Researcher: How does a small helical binder hold on to a surface that mixes hydrophobic side chains, exposed backbone and charged groups? That is the problem at this site on a sulfurtransferase from Gammaproteobacteria.

The target sequence is: MTNSVFDNTDFQVDCTWLKQHLDDTNLVVLDASMDNPVNKSKDQSCGVIPGTIRFDFSKHIVDVTASSPNTMPSAHVFEDKIQQLGINQDSHLVVYDKQGLFSAARAWFMFKTMGFDNVAILRGGLPAWQQQGFEVVESYAIPTVKGNFKVPQDKQLFVDKHYVLNAINNDDIQIVDARGYGRFSGQEAEPREGMRSGHIPNSLNLHYASLLEQGELLKKATLKQIFNELVPAPREFIFSCGSGVTACILALAAEVAGFDNVKVYDGSWSEWGKDKLLPIDSVSN

The starting minibinder, of 84 residues, is: SNVGKYFDKLQDLFVRILKSRAGEGGNPEAADKLLEIYYREFSKRLKNSKNEEELEEKLYKLMKKYKSKLRKIGVYSDEDDEDE

Predicted complex (target, then binder):
Amino acid sequence: MTNSVFDNTDFQVDCTWLKQHLDDTNLVVLDASMDNPVNKSKDQSCGVIPGTIRFDFSKHIVDVTASSPNTMPSAHVFEDKIQQLGINQDSHLVVYDKQGLFSAARAWFMFKTMGFDNVAILRGGLPAWQQQGFEVVESYAIPTVKGNFKVPQDKQLFVDKHYVLNAINNDDIQIVDARGYGRFSGQEAEPREGMRSGHIPNSLNLHYASLLEQGELLKKATLKQIFNELVPAPREFIFSCGSGVTACILALAAEVAGFDNVKVYDGSWSEWGKDKLLPIDSVSN
Amino acid sequence: SNVGKYFDKLQDLFVRILKSRAGEGGNPEAADKLLEIYYREFSKRLKNSKNEEELEEKLYKLMKKYKSKLRKIGVYSDEDDEDE
Repeated sequence: MTNSVFDNTDFQVDCTWLKQHLDDTNLVVLDASMDNPVNKSKDQSCGVIPGTIRFDFSKHIVDVTASSPNTMPSAHVFEDKIQQLGINQDSHLVVYDKQGLFSAARAWFMFKTMGFDNVAILRGGLPAWQQQGFEVVESYAIPTVKGNFKVPQDKQLFVDKHYVLNAINNDDIQIVDARGYGRFSGQEAEPREGMRSGHIPNSLNLHYASLLEQGELLKKATLKQIFNELVPAPREFIFSCGSGVTACILALAAEVAGFDNVKVYDGSWSEWGKDKLLPIDSVSN
Repeated sequence: SNVGKYFDKLQDLFVRILKSRAGEGGNPEAADKLLEIYYREFSKRLKNSKNEEELEEKLYKLMKKYKSKLRKIGVYSDEDDEDE
């Protein structure tokens, strides 16, 4: 077919597929779980899929000079960090997290923005793997040889506050906020001090949890209807959230639904809510 | 206040209507009718609430109404209610 092992438009593989391919020489399995996720569900796991390498976008694969958490690093930093994980240009990656589908979507999007398409998300994550009775082990694999990964193309799909500011009044672009309505509307206090409550003007609200059923993304036909009902025929989506993590779940869902012009505002509310020069809106009673 | 919680739940119910409309369970014709009602009640009626208490009450009533309607077409069940 092509150079990509993953032959689907939903960017995901099933647990049975992964089980059958764990011993493939070019396959790399990554755990992108966050240590302290904001809306943490009950902990369902004490182990990892055999051979899993840790993918830590909060502490290691991150722009350490940025004031916002989880900021996407430069192409050169990303390339170096991925090489340190032992990943090669011909590797094919399966990413998961311990919640089902949560931070794995961000790891997927990080590769996507760098033009590397040979990456898939494990459908249902570690919980689904364990539910099928498949083996887990106690420890991550430690890479021993630096890989030869090169960034194919920086597509700049993570956008900054200036891009978003220019998009607010652009009828061809729809900003969609993945946070819960309480934070979007401005009726709930923000979890961090010094942060205003509300949302980016002209954004719509689609809580990321509504796109999931038992830790799995909804099917393509349903996702297509959801996005068509939001804004018929948009030219571009920009997804935002609290800190650039759950917005990537919306980005994945939009891509599965067939939308190919998808951006993520990396700074999200953690940046926008603090910057008093940026406009905000709220839902008045 | 439960406004955010009820609103998030209403969005979840909206998604279930769309799931049924997509042929993934339930009754597509009934789902089309529910979608029409949802748009009218959600987008316009809720914006005219006098205060947070009135908005919360309206959201709660809508949530209960759509749960009932979705049960009738087989898209929602009592198991979906166990966690609020």

Modeller: All structures and binding outcomes here are computed, with no experimental measurement behind them. The binder lays its first helix across target loops, a strand and helices. Residues numbered 180 and above belong to the target, and every mutation is in the binder.

Researcher: Take p.Phe7Met first. The binder's Phe7 rests against target Tyr181. What happens?

Modeller: The modelled interaction gets stronger, making this the best design so far. Met7 still lies against Tyr181, so the contacts alone don't explain the gain. Perhaps a flexible hydrophobic chain fits the tyrosine better than a rigid ring does.

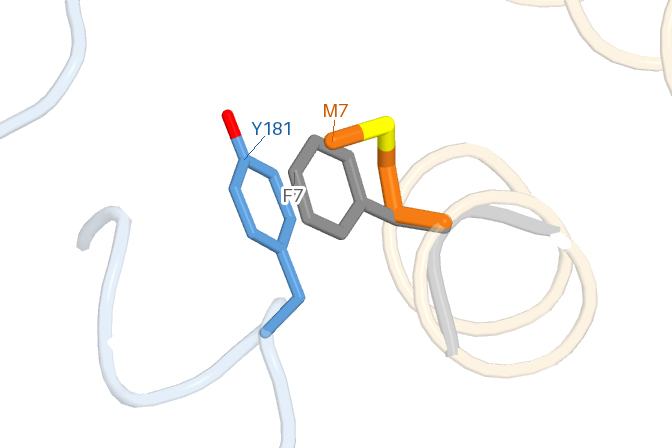
The p.Phe7Met mutation beside Tyr181, with the old side chain gray, the new one orange and the target's residues blue. Each close-up shows one of several predicted models, with close polar atoms joined by dashes; the text goes by what most predictions agree on, which may be fewer bonds.

Researcher: With Met7 kept, what about p.Val15Ile? Val15 touches target Ile226.

Modeller: That design is inferior by the score, so valine stays. Ile15 keeps the Ile226 contact and also reaches Ser210. The extra methyl group may crowd a space that valine already fills.

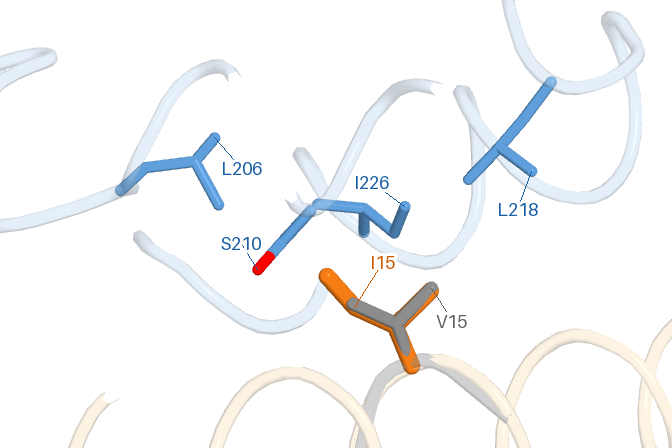
The p.Val15Ile mutation among target Leu206, Ser210, Leu218 and Ile226.

Researcher: Leu18 nestles against target Gln225, Ile226 and Glu229. How does p.Leu18Ser fare?

Modeller: It is far less likely to bind, by the model, and is dropped. No reliable bound arrangement emerges. Small, polar serine probably cannot replace the hydrophobic surface that leucine presents to this target helix.

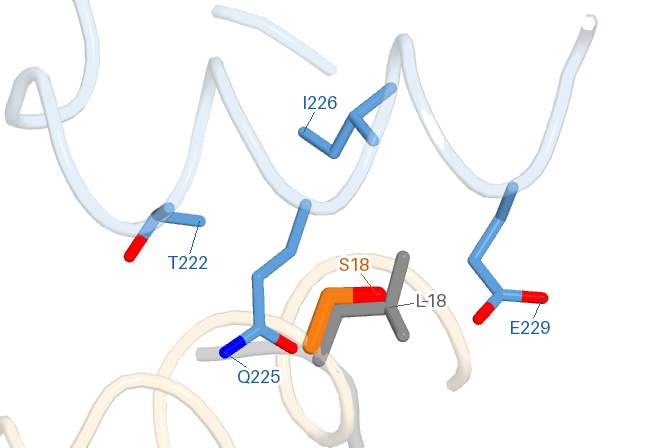
The p.Leu18Ser mutation overlaid on the earlier pose, with target Thr222, Gln225, Ile226 and Glu229.

Researcher: And p.Val3Asn+p.Ala22Tyr? At opposite ends of the first helix, Val3 meets target Gln187, while Ala22 meets Ala221 and Gln225.

Modeller: The pair underperforms badly in silico and cannot be placed with confidence, so neither is kept. Tyrosine may be too bulky for alanine's spot, or asparagine may pack less well than valine. Their effects can't be separated.

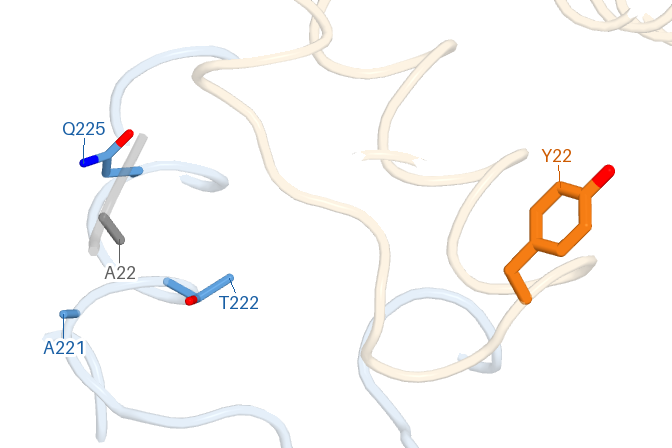
The p.Ala22Tyr mutation overlaid on the earlier pose, with target Ala221, Thr222 and Gln225.

Researcher: Next is p.Gly4Leu+p.Arg21His. Gly4 grazes target Tyr181, Gly182 and Gln187. Arg21 lies against Gln225, hydrogen-bonds to it and forms a salt bridge with Glu229.

Modeller: The modelled interaction gets much weaker, with no dependable pose, and both are discarded. Leucine adds bulk close to the target, while histidine is shorter than arginine and mostly uncharged. Either could be responsible.

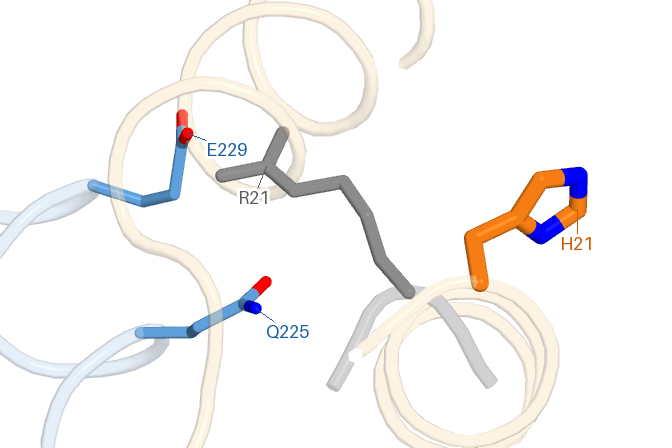
The p.Arg21His mutation overlaid on the earlier pose, with target Gln225 and Glu229.

Researcher: What of p.Asp12Ala+p.Tyr39Arg? Asp12 only brushes target Ser210, and Tyr39, on the second helix, hydrogen-bonds to Glu229.

Modeller: This design outperforms the best design so far in silico, and both mutations carry forward. Ala12 remains in marginal contact with Ser210, while Arg39 makes a salt bridge with Glu229. Charge pairing is a plausible cause, but alanine also favors a helix and removes a negative charge, so neither gets sole credit.

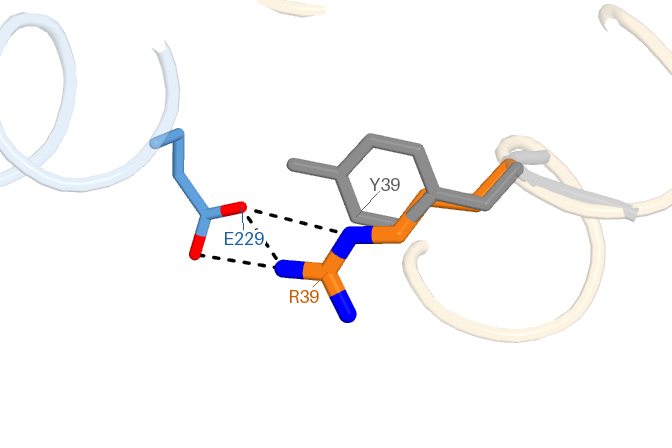
The p.Tyr39Arg mutation beside target Glu229.

Researcher: Then comes p.Gly4Asn+p.Met7Glu. Gly4 now skims target Tyr181, Gly182 and Glu188, and Met7 leans on Tyr181.

Modeller: By the score it is far inferior, so Gly4 and Met7 remain. The prediction settles on no trustworthy complex. Asparagine may lack room, and burying a charged glutamate against Tyr181 could be costly, but the pair doesn't tell us which matters.

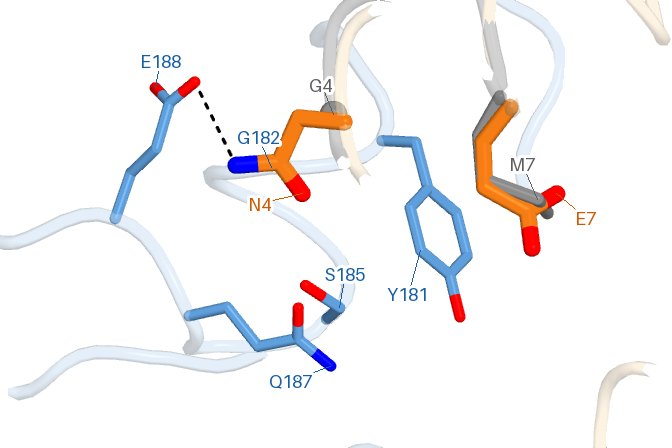
The p.Gly4Asn+p.Met7Glu mutations with target Tyr181, Gly182, Ser185, Gln187 and Glu188.

Researcher: How about p.Gly4Trp+p.Asp8Tyr? Gly4 has those same light contacts. Asp8 sits against target Gly180 and His207 and hydrogen-bonds to the backbone of Tyr181.

Modeller: Binding becomes much less likely, by the model, and the design is set aside without a convincing pose. Two large rings may not fit here, and tyrosine probably cannot reproduce aspartate's short reach to the backbone. The individual costs are unknown.

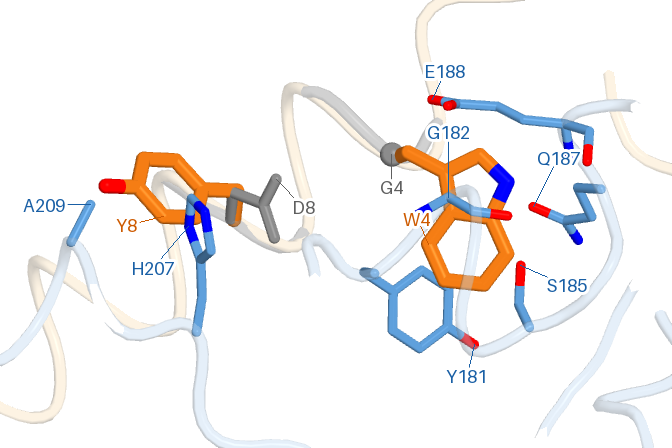
The p.Gly4Trp+p.Asp8Tyr mutations overlaid on the earlier pose, with target residues including Tyr181, Gly182 and His207.

Researcher: Phe14 lies against target Glu229. What does p.Phe14Lys do?

Modeller: The modelled interaction gets much stronger, and this becomes the best design so far. Lys14 keeps the packing against Glu229 and adds a salt bridge to it, while the binder's Arg21 loses its own bridge to that glutamate. Lysine seems to suit the spot because its carbon chain supplies contact surface and its tip answers the negative charge, which phenylalanine cannot do.

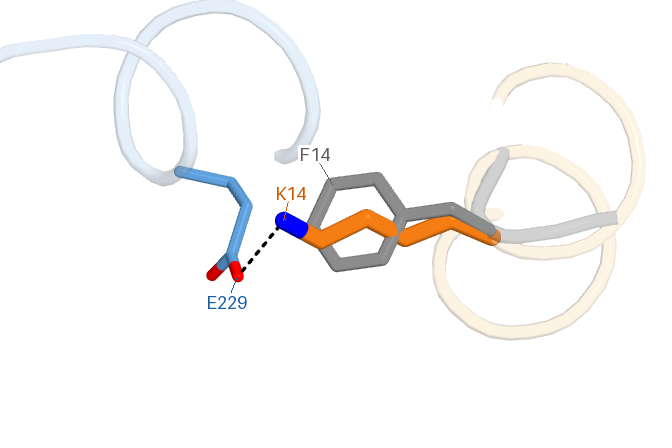
The p.Phe14Lys mutation beside target Glu229.

Researcher: Building on Lys14, consider p.Asn51Ser. Asn51, in a binder loop, has a glancing contact with target Asn285.

Modeller: The two designs are about level by the score, and Asn51 stays. Ser51 has no consistent target contact, which suggests that the original one contributes little.

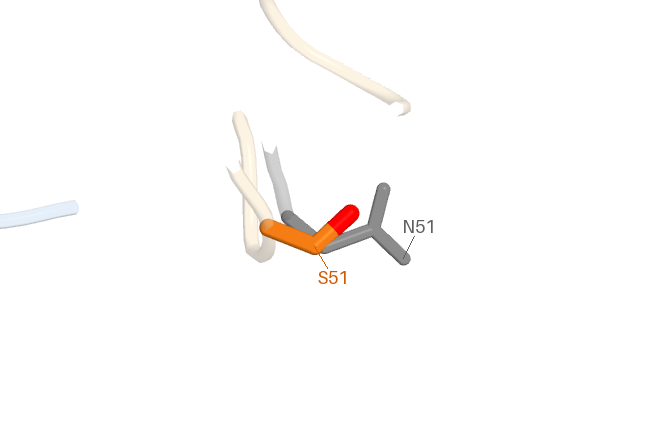
The p.Asn51Ser mutation, with no target residue near enough to be drawn.

Researcher: What about p.Leu18Ile, where leucine contacts target Gln225, Ile226 and Glu229?

Modeller: It performs about the same in silico, so leucine is retained. Ile18 meets the same residues, and the binder's Ala22 gains a contact with Thr222. Set beside the serine result, this suggests that hydrophobic bulk matters more here than the exact branching.

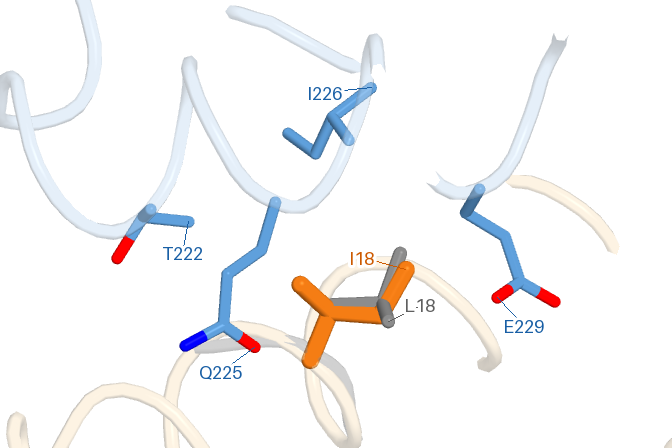
The p.Leu18Ile mutation with target Thr222, Gln225, Ile226 and Glu229.

Researcher: Gln11 hydrogen-bonds to the target backbone at Asn205 and His207 and touches Leu206. What follows from p.Gln11Val?

Modeller: The modelled interaction gets weaker, and Gln11 is kept. Val11 makes only a faint contact with Ser210. Its short side chain cannot form hydrogen bonds, so the likely cost is leaving that stretch of backbone without its partner.

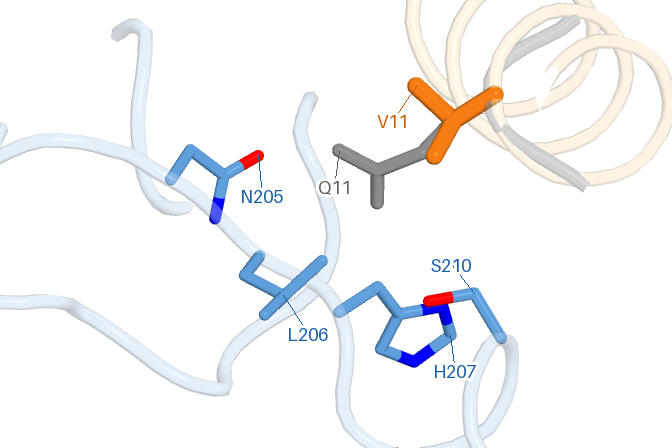
The p.Gln11Val mutation with target Asn205, Leu206, His207 and Ser210.

Researcher: On the third helix, Glu52 just reaches target Gln187 and Asn285. How does p.Glu52Pro compare?

Modeller: It is about as likely to bind, by the model, and isn't adopted. Pro52 keeps only a slight contact with Asn285. Proline often disrupts helices, but it may be tolerated because this position is at the start of one.

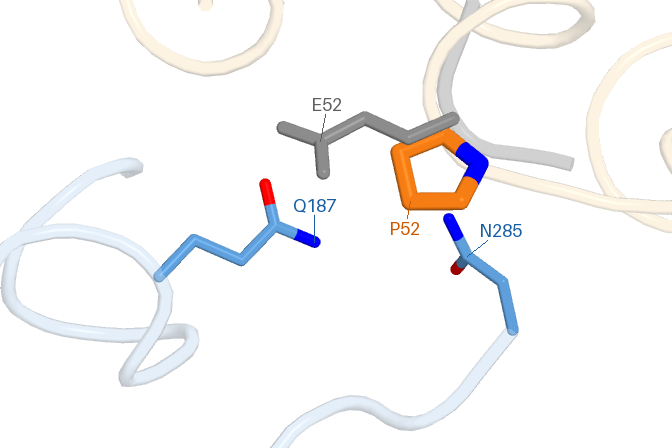
The p.Glu52Pro mutation with target Gln187 and Asn285.

Researcher: And p.Gly4Leu by itself? In the best design so far, Gly4 lightly touches target Tyr181 and Gly182.

Modeller: It underperforms by a wide margin in silico, so glycine stays. Leu4 presses against Tyr181, Gly182, Gln187 and Glu188, but the binder's Asp8 loses its packing with Gly180 and His207, and Gln11 loses Leu206. The added side chain appears to prop the helix away from the target, gaining local contacts at the expense of more useful ones.

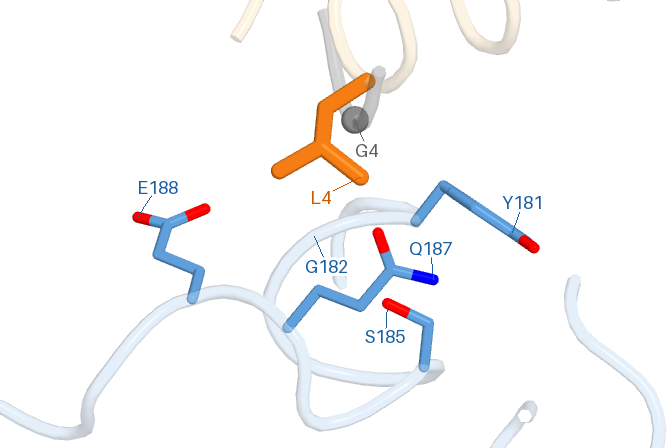
The p.Gly4Leu mutation with target Tyr181, Gly182, Ser185, Gln187 and Glu188.

Researcher: What happens with p.Gly4Ser+p.Lys19Asn? Gly4 sits as before, and Lys19 forms a salt bridge with target Glu213 and rests on Thr222.

Modeller: The design is far inferior by the score, has no reliable pose and is not carried forward. Even serine might crowd position 4, but asparagine also gives up lysine's charge and reach, so the loss can't be assigned to either.

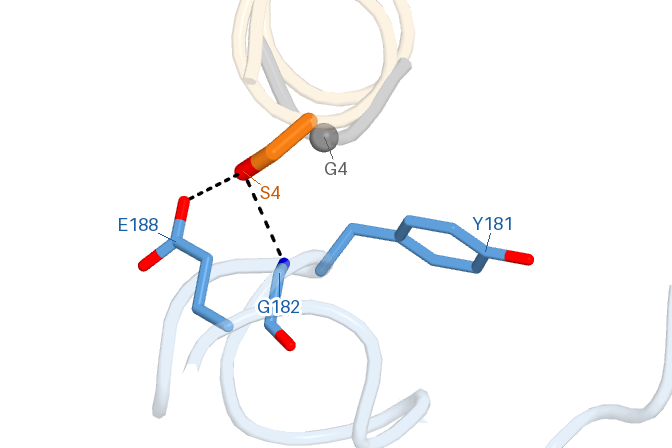
The p.Gly4Ser mutation with target Tyr181, Gly182 and Glu188.

Researcher: And p.Glu52Leu, replacing the glutamate that brushes target Gln187 and Asn285?

Modeller: The modelled interaction is essentially unchanged, and Glu52 remains. Leu52 does settle against Gln187, but with proline also making little difference, this position looks peripheral.

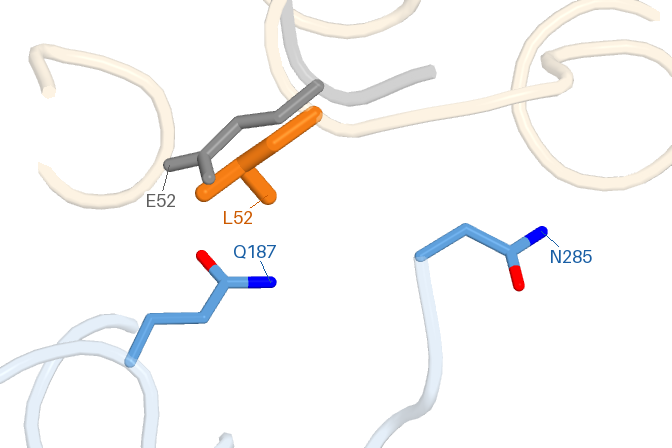
The p.Glu52Leu mutation with target Gln187 and Asn285.

Researcher: Which design ranks highest overall?

Modeller: The one carrying p.Phe7Met+p.Asp12Ala+p.Phe14Lys+p.Tyr39Arg. It is far superior to the start by the score, and its interface is predicted with confidence.

Its sequence is: SNVGKYMDKLQALKVRILKSRAGEGGNPEAADKLLEIYRREFSKRLKNSKNEEELEEKLYKLMKKYKSKLRKIGVYSDEDDEDE

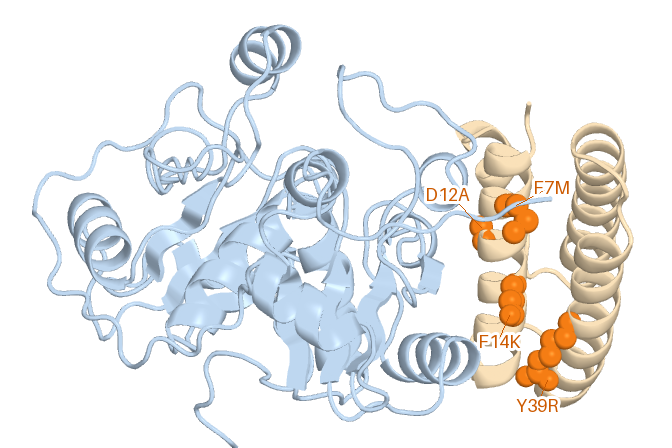
The whole final complex, with the target pale blue, the binder pale orange and the side chains that differ from the start as orange spheres.

Researcher: So what does this target want from a binder?

Modeller: The predictions favor a closely fitting first helix whose chemistry changes along its length. Near its beginning, they favor glycine at position 4, methionine over phenylalanine against target Tyr181, and polar side chains that reach the target backbone, as Asp8 and Gln11 do. In the middle, they favor hydrophobic residues against Ile226, with valine at position 15 and leucine or isoleucine at 18.

They also favor positive charge facing the target's glutamates. Lys14 and Arg39 pair with Glu229, and Arg16 and Lys19 with Glu213, though only Lys14 is supported by a single mutation. Further along, Arg21 hydrogen-bonds to target Gln225, Ala22 fits against Ala221 and Gln225, and Glu24 touches Lys219 and hydrogen-bonds to Thr222. The mutations at binder positions 51 and 52 make little difference.

The predictions argue against bulk at position 4, a larger side chain at 15, a small polar one at 18, and losing the hydrogen bonds at 11. Extra contact alone is not rewarded: they favor side chains that match the target's charge and shape while leaving the rest of the helix seated.